The target is the probable Brix domain-containing ribosomal biogenesis protein of Staphylothermus marinus.

Target sequence: MTHLLITTSRKPNQRTRSFAKDLASVLPDAFKINRGKKTLLELGLECFRHRSNYLFIIGERKGNPSIIRIYRLDKKAEYPLLKQILVFKISSVKLSREIHSSRIYGIDYMWINYDKCLTDNCFHIADLFIDIYRDRISKENYSIMLYLEEEDGVVFFKIYSRLGKICGPLFKINGVKKLDREV

Starting binder: QPLTEEEEEKIEREMLRLMKALDRIRKIRKRSPGGELSPETERRRKALRRRFRELMRRLMGGDADDDDQ

Folding the sequences together gives this model.
């Protein structure tokens, strides 16, 4: 069972592909798929096949990952229909290879630390990962911690191992757009 | 009994065809005053949904042999 599928926009550059792969590697049961020429209906079928209710599509601007479009399968639809629920705007990215990040294996549980959240944007990010990983949250048994910290309206997205080492990519989110329930 | 790669691809293509048809009907219903479909369109929707569920079972729920692991 996959909790999250991650893919890119069409015709992604290498940096965007690497970011998608890095992000998938540090989250519980997250799997990167190649975008190719897939439509949203085809991506919905991919989510169904992997038994994932969530999909991230990572887009780029000027050679850098700049946006994450977040989709959820509509449980009321008669087929795997993806509905967009959130957009994250990314102001910067550091790939795993660009930092002295730790490699981590066998990720079962996570902890989400949002004690430093100040705005609704930060809480919306926390809420998203709680919704995706509700059955995988454990303060006692986590192997990775998602740490969200705000400074000057920008949310720093960091993953730490249980030993306190930075893992996976680092990135900054400078905007969150919540799409209404009617989506 | 596991499906071959070719059988899975054929099922997936048909499921996508059905999804496109169901999606078109969803859009028609959304734009209709009162949200109603004609009786003929409703019969077609039900037939498409039934066929989609059959293929879904073959792709996901019909793999009893995969549960032997």
């Amino acid at each position: 069972m996959t909790h999250l599928l991650i893919t890119t926009s069409r015709k992604p550059n290498q940096r965007t592909r690497s970011f998608a792969k890095d992000l998938a590697s540090v989250l519980p049961d997250a799997f990167k798929i190649n975008r190719g020429k897939k439509t949203l209906l085809e991506l919905g079928l991919e989510c169904f096949r992997h038994r994932s209710n969530y999909l991230f599509i990572i887009g780029e601007r000027k050679g850098n990952p700049s946006i994450i479009r977040i989709y959820r399968l509509d449980k009321k639809a008669e087929y795997p229909l993806l509905k967009q629920i959130l957009v994250f705007k990314i102001s910067s990215v550091k790939l795993s290879r660009e930092i002295h990040s730790s490699r981590i294996y066998g990720i079962d549980y996570m902890w989400i630390n949002y004690d430093k959240c100040l705005t609704d944007n930060c809480f919306h990010i926390a809420d998203l990962f709680i919704d995706i990983y509700r059955d995988r949250i454990s303060k006692e048994n986590y192997s990775i911690m998602l740490y969200l910290e705000e400074e000057d309206g920008v949310v720093f997205f960091k993953i730490y191992s249980r030993l306190g080492k930075i893992c996976g990519p680092l990135f900054k989110i400078n905007g969150v757009k919540k799409l209404d329930r009617e989506v | 009994q596991p499906l071959t790669e070719e059988e899975e691809e054929k099922i997936e293509r048909e499921m996508l065809r059905l999804m496109k048809a169901l999606d078109r009907i969803r859009k028609i219903r959304k734009r209709s005053p009162g949200g109603e479909l004609s009786p003929e369109t409703e019969r077609r929707r039900k037939a498409l949904r039934r066929r989609f569920r059959e293929l879904m079972r073959r792709l996901m729920g019909g793999d009893a042999d995969d549960d032997d692991q």

Every structure and every verdict on binding here comes from prediction, not measurement.

## Round 1: R45→Q + R49→N

Binder R45 and R49, on helix 2, each form a salt bridge with target E78. With neutral amides in their place, the design ranks lower than the start, which remains the incumbent. Binder N49 still rests against target E78, but Q45 only grazes it. Lost charge pairing is the likely cost.

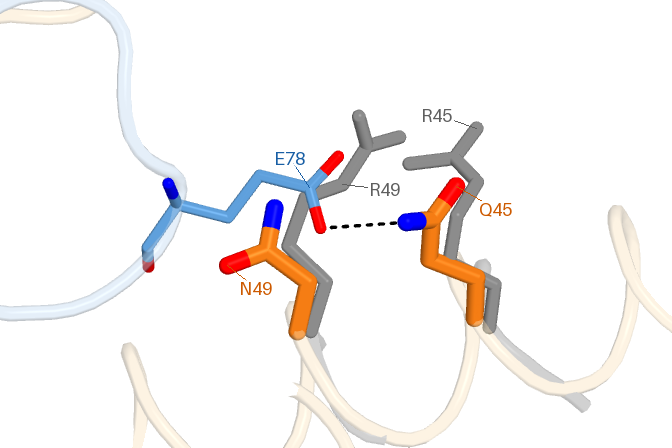
R45→Q + R49→N beside target E78, with old side chains gray, new ones orange and target residues blue. Only one of the repeated predictions is pictured each time, with dashes for its possible hydrogen bonds; only those that persist from model to model count as bonds in the text.

## Round 2: E12→L + L16→F + D23→W + R45→K

On binder helix 1, E12 pairs with target R49, L16 touches target L41 and E42, and D23 hydrogen-bonds to target Y79; on helix 2, R45 pairs with target E78. The variant ranks lower. Lysine keeps the bridge to target E78, but binder positions 12 and 49 lose their salt bridges and W23 makes no hydrogen bond, losses that may outweigh the added packing.

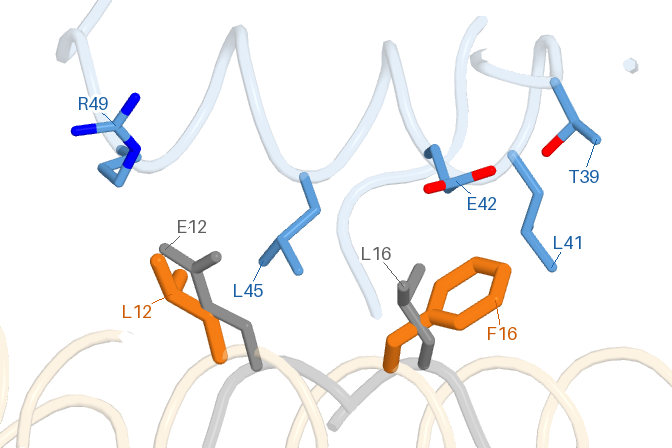
E12→L + L16→F near target L41, E42, L45 and R49.

## Round 3: M60→N + D65→S

Binder M60, on helix 2, lies against target F48 and R51, while loop residue D65 has no lasting contact. The ranking is essentially unchanged, and the incumbent stays. The asparagine only brushes target F48, suggesting that the methionine's packing is dispensable.

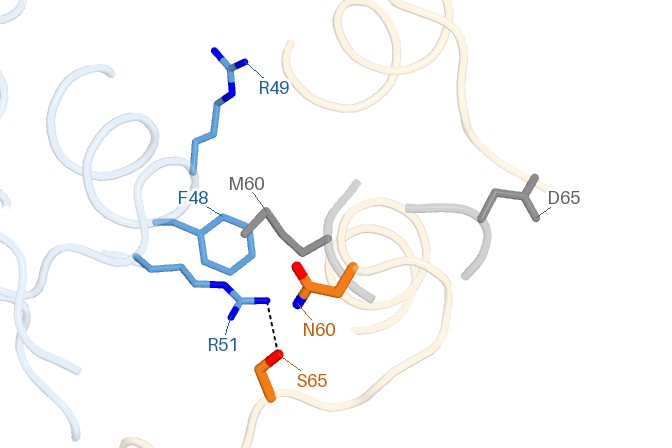
M60→N + D65→S, with target F48, R49 and R51.

## Round 4: M19→L + L22→I + R45→I + R49→E

On binder helix 1, M19 nestles among target L41, L45, Y79 and P80, and L22 touches target Y79. The arginines pair with target E78. This design ranks far lower, and its placement is unreliable. Reshaped hydrophobic contacts and a glutamate facing target E78 could both contribute.

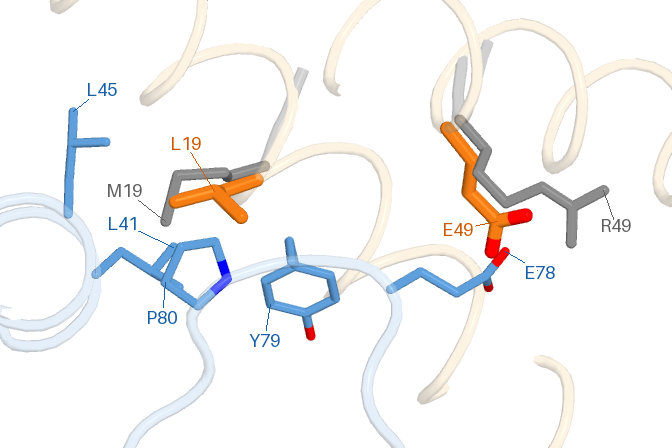
M19→L + R49→E laid onto the earlier pose, with target L41, L45, E78 and Y79.

## Round 5: E12→K + M19→Q

These changes reverse the charge facing target R49 and put an amide among target L41, L45, Y79 and P80. The result ranks far lower. The binder shifts, its K12 pairs with target E42, and its Q19 loses target L45 and P80. A polar group probably suits this greasy patch poorly, though the charge reversal may matter too.

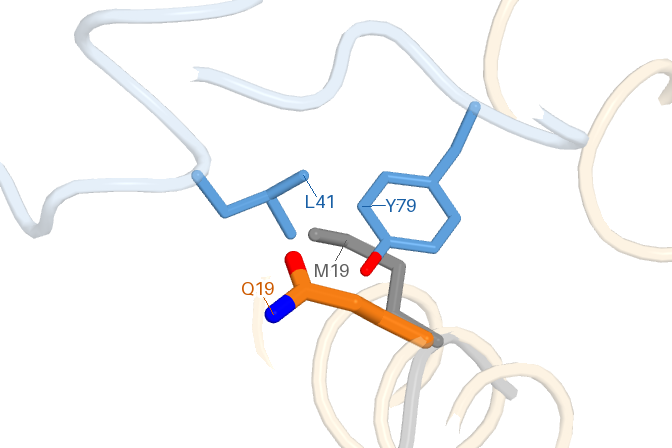
M19→Q beside target L41 and Y79, with the old binder laid onto the new pose.

## Round 6: M56→A + M60→N

Both helix 2 methionines lean on target F48, and binder M60 also reaches target R51. The design ranks higher and becomes the incumbent. Binder A56 still contacts target F48, while N60 just skims the surface. Since M60→N made little difference in round 3, the alanine probably drives the gain, perhaps by easing crowding around the ring.

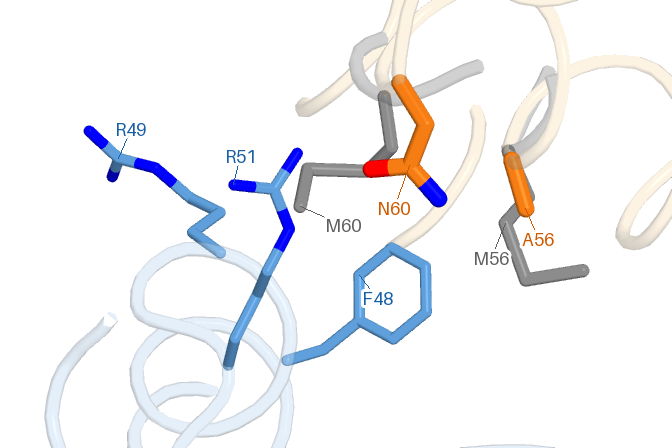
M56→A + M60→N near target F48, R49 and R51.

## Round 7: L22→H + R26→F + F52→M + N60→W

Binder L22 and F52 lie against target Y79, and binder R26 hydrogen-bonds to it; the asparagine grazes target F48 and R51. Ranking far lower, the variant has no dependable binding arrangement. Disturbing the tyrosine's surroundings is a plausible cause, but there are no trustworthy contacts to check.

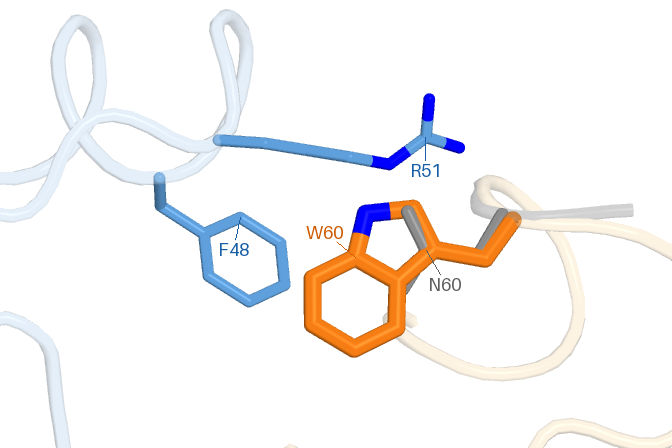
N60→W laid onto the earlier pose, beside target F48 and R51.

## Round 8: M19→K + R49→K

Lysines replace binder M19, in the target's hydrophobic patch, and binder R49, a partner of target E78. The pair ranks far lower, and the binder cannot be placed with confidence. Position 49 keeps its charge, so burying a new charge at 19 seems the likelier problem.

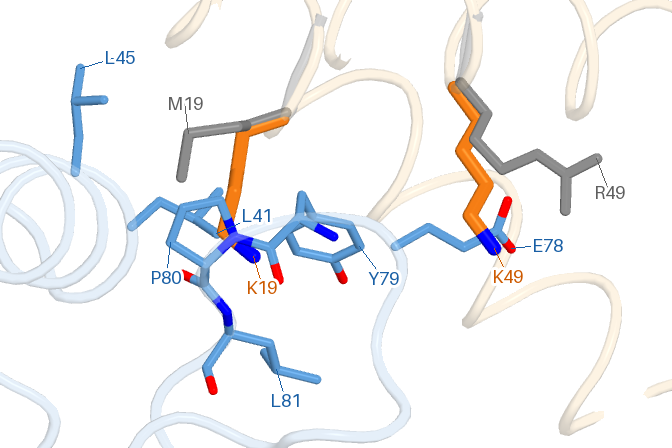
M19→K + R49→K laid onto the earlier pose, with target L41, L45, E78 and Y79.

## Round 9: M19→V + K20→L + D23→W + R26→M

Binder M19 fills the hydrophobic patch, K20 brushes target L41, and binder D23 and R26 hydrogen-bond to target Y79. The design ranks far lower. Valine falls short of target L45 and P80, and the hydrogen bonds disappear; either loss could weaken predicted binding.

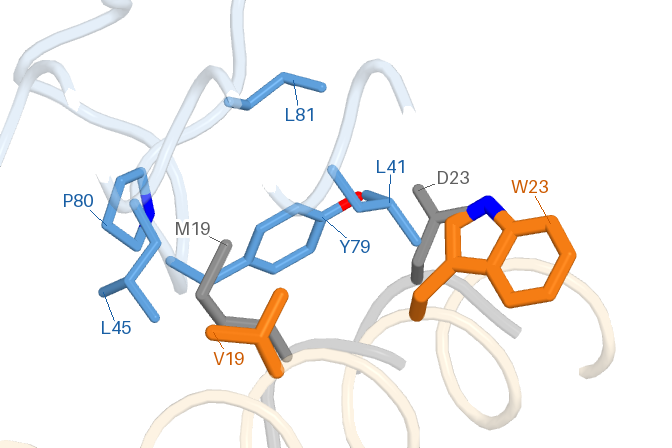
M19→V + D23→W among target L41, L45, Y79 and P80.

## Round 10: E6→A + E12→L + D23→H + R49→A

Binder E6 has no stable contact, E12 pairs with target R49, and binder D23 hydrogen-bonds to target Y79. The binder's own R49 pairs with target E78. This combination ranks higher, and all four changes carry forward.

Binder L12 lies along target L45 and R49, plausibly extending the hydrophobic contact. The histidine keeps the hydrogen bond, and the alanine still touches target E78. Binder R26 trades its bond to target Y79 for salt bridges with target D74 and E182, and binder K30 also pairs with the latter. No single change can claim the gain.

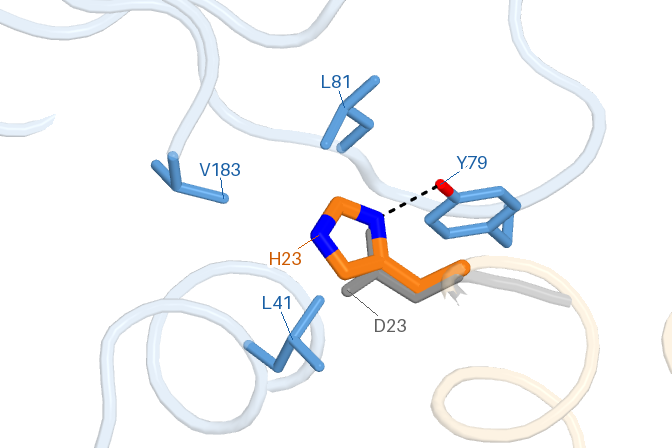
D23→H near target L41, Y79, L81 and V183.

## Round 11: L22→W + R26→Y

Binder L22 rests on target Y79, while binder R26 bridges target D74 and E182. With aromatics here, the design ranks far lower. The tryptophan also reaches target E78 and the tyrosine hydrogen-bonds to target K83, but binder positions 26 and 30 lose their salt bridges. This acidic region appears to prefer a positive partner.

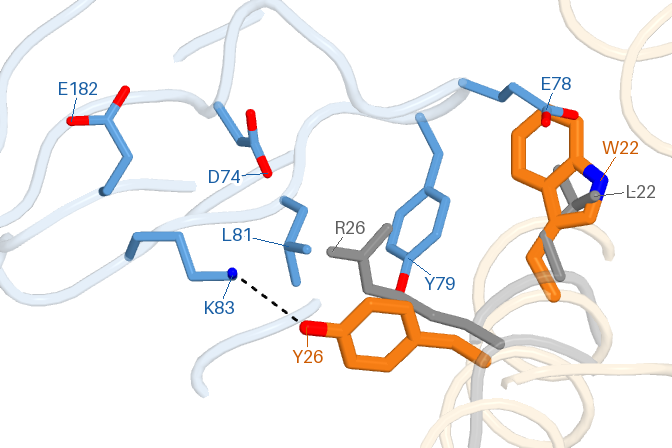
L22→W + R26→Y with target D74, E78, Y79, K83 and E182.

## Round 12: E8→A + M15→F + R45→Y + A56→S

Binder E8 and R45 pair with target R49 and E78, respectively. Binder M15 touches target L45 and F48, and binder A56 touches the latter. The variant ranks far lower. Phenylalanine keeps the methionine's partners and tyrosine hydrogen-bonds to target E78, but the charge pairs vanish and binder positions 56 and 59 loosen from target F48. These losses probably add up.

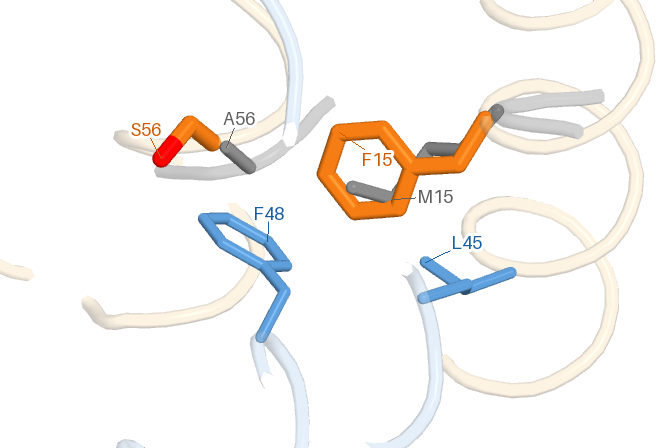
M15→F + A56→S beside target L45 and F48.

## Round 13: L16→Y + M19→L + L22→D + L59→I

Binder L16, L22 and L59 touch target E42, Y79 and F48, respectively, and binder M19 occupies the hydrophobic patch. Together the changes rank far lower. The new tyrosine hydrogen-bonds to target T39, but binder L19 misses target L41 and P80, and binder H23 lets go of target Y79. A poorer fit around that ring may be responsible.

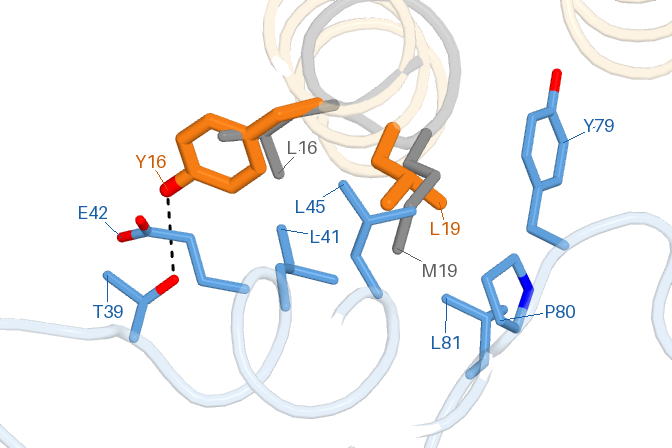
L16→Y + M19→L near target T39, L41, L45, Y79 and P80.

## Round 14: E8→Y + M19→F + R45→H + F52→V

Binder E8 and R45 form salt bridges to target R49 and E78, while binder M19 and F52 share target Y79 and P80. This set ranks far lower. The bridges are gone, binder F19 misses target L41, and the valine merely grazes target E78. Lost charge pairing and thinner packing likely both count.

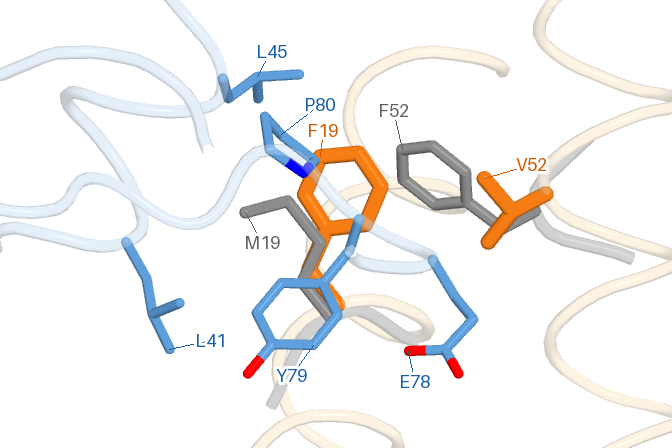
M19→F + F52→V with target L41, L45, E78, Y79 and P80.

## Round 15: H23→D + K30→A

Binder H23 hydrogen-bonds to target Y79, and binder K30 pairs with target E182. The design ranks level with the incumbent, which is kept. Aspartate preserves the hydrogen bond, alanine makes no lasting contact, and binder R26 exchanges target D74 for Y79. Neither the histidine nor the lysine seems essential.

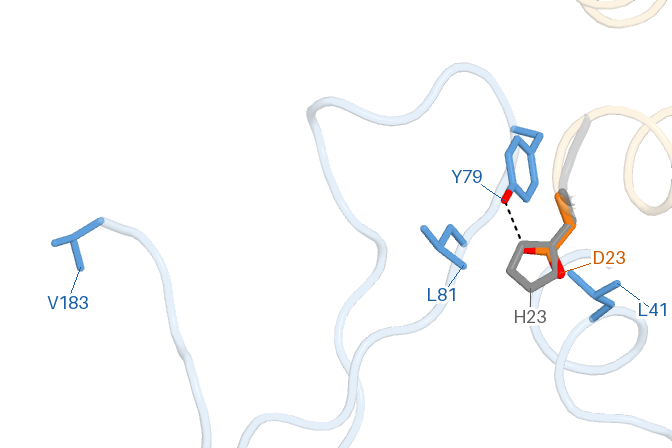
H23→D near target L41, Y79, L81 and V183.

## Round 16: E8→W + L12→E + L16→Y + M19→F

Binder E8 and L12 contact target R49, binder L16 touches target E42, and binder M19 sits in the hydrophobic patch. The result ranks far lower. Binder E12 takes over the salt bridge and F19 keeps the methionine's partners, yet binder M15, F52 and L59 lose target L45, Y79 and F48, respectively. The bulkier rings may prop the surfaces apart.

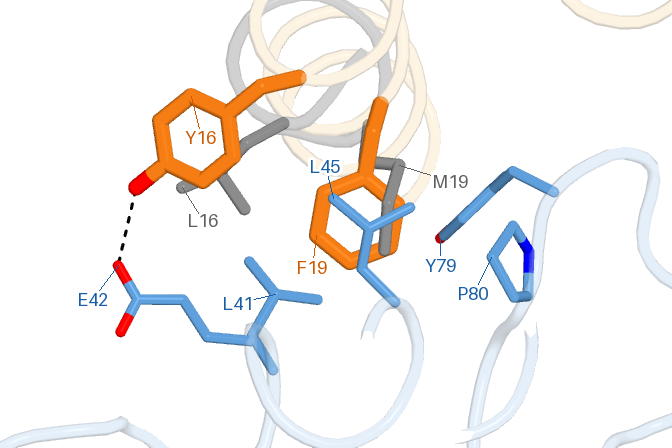
L16→Y + M19→F among target L41, E42, L45, Y79 and P80.

## Round 17: L16→M + M19→R + K20→R + R45→M

Binder L16 touches target E42, the methionine fills the hydrophobic patch, binder K20 skims target L41, and binder R45 pairs with target E78. The design ranks far lower, with no credible placement. As in round 8, a charge at position 19 is a likely culprit, though it is not tested alone.

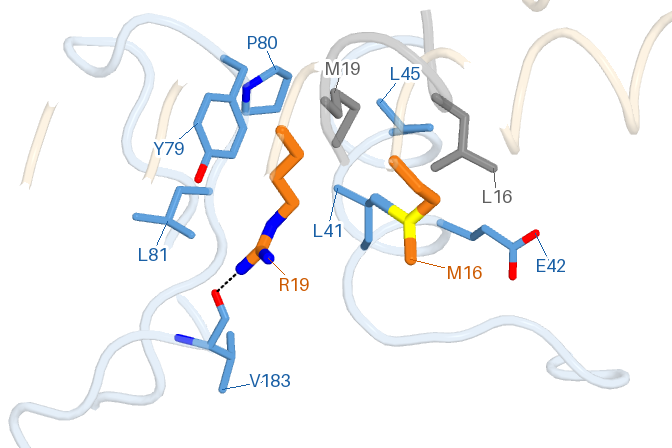
L16→M + M19→R laid onto the earlier pose, with target L41, E42, L45 and Y79.

## What the predictions favor

The best design comes from round 10 and carries E6→A + E12→L + D23→H + R49→A + M56→A + M60→N. It ranks higher than the start, with a confidently predicted interface.

Final binder: QPLTEAEEEKILREMLRLMKALHRIRKIRKRSPGGELSPETERRRKALARRFRELARRLNGGDADDDDQ

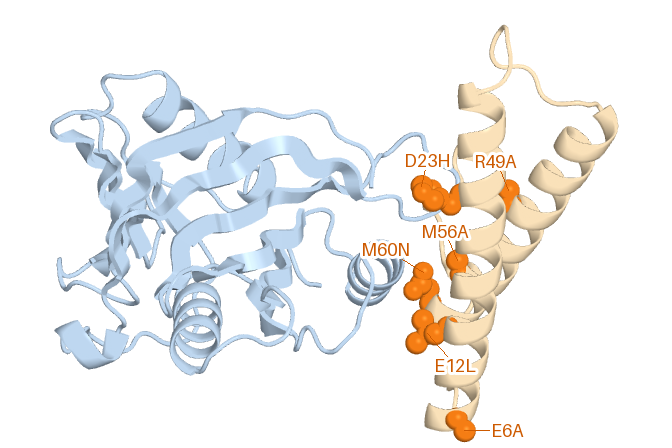
The final complex, with the target pale blue, the binder pale orange and side chains that differ from the start as orange spheres.

The predictions favor a hydrophobic center, with flexible binder M19 among target L41, L45, Y79 and P80, supported by binder L12, M15, L16, L22 and F52. Opposite target F48, they prefer a small alanine at binder position 56, with L59 alongside. Binder position 23 accepts histidine or aspartate, either of which hydrogen-bonds to target Y79.

Around this center they favor complementary charges: binder E8 for target R49, binder R26 for target D74 and E182, and binder R45 for target E78. The charges at binder positions 30 and 49 appear expendable.

Because changes come in groups, these preferences are inferences. Still, the predictions consistently disfavor designs that put polar, charged, branched or aromatic residues at binder position 19, place large rings at 16 or 22, or give up arginine at 26 or 45.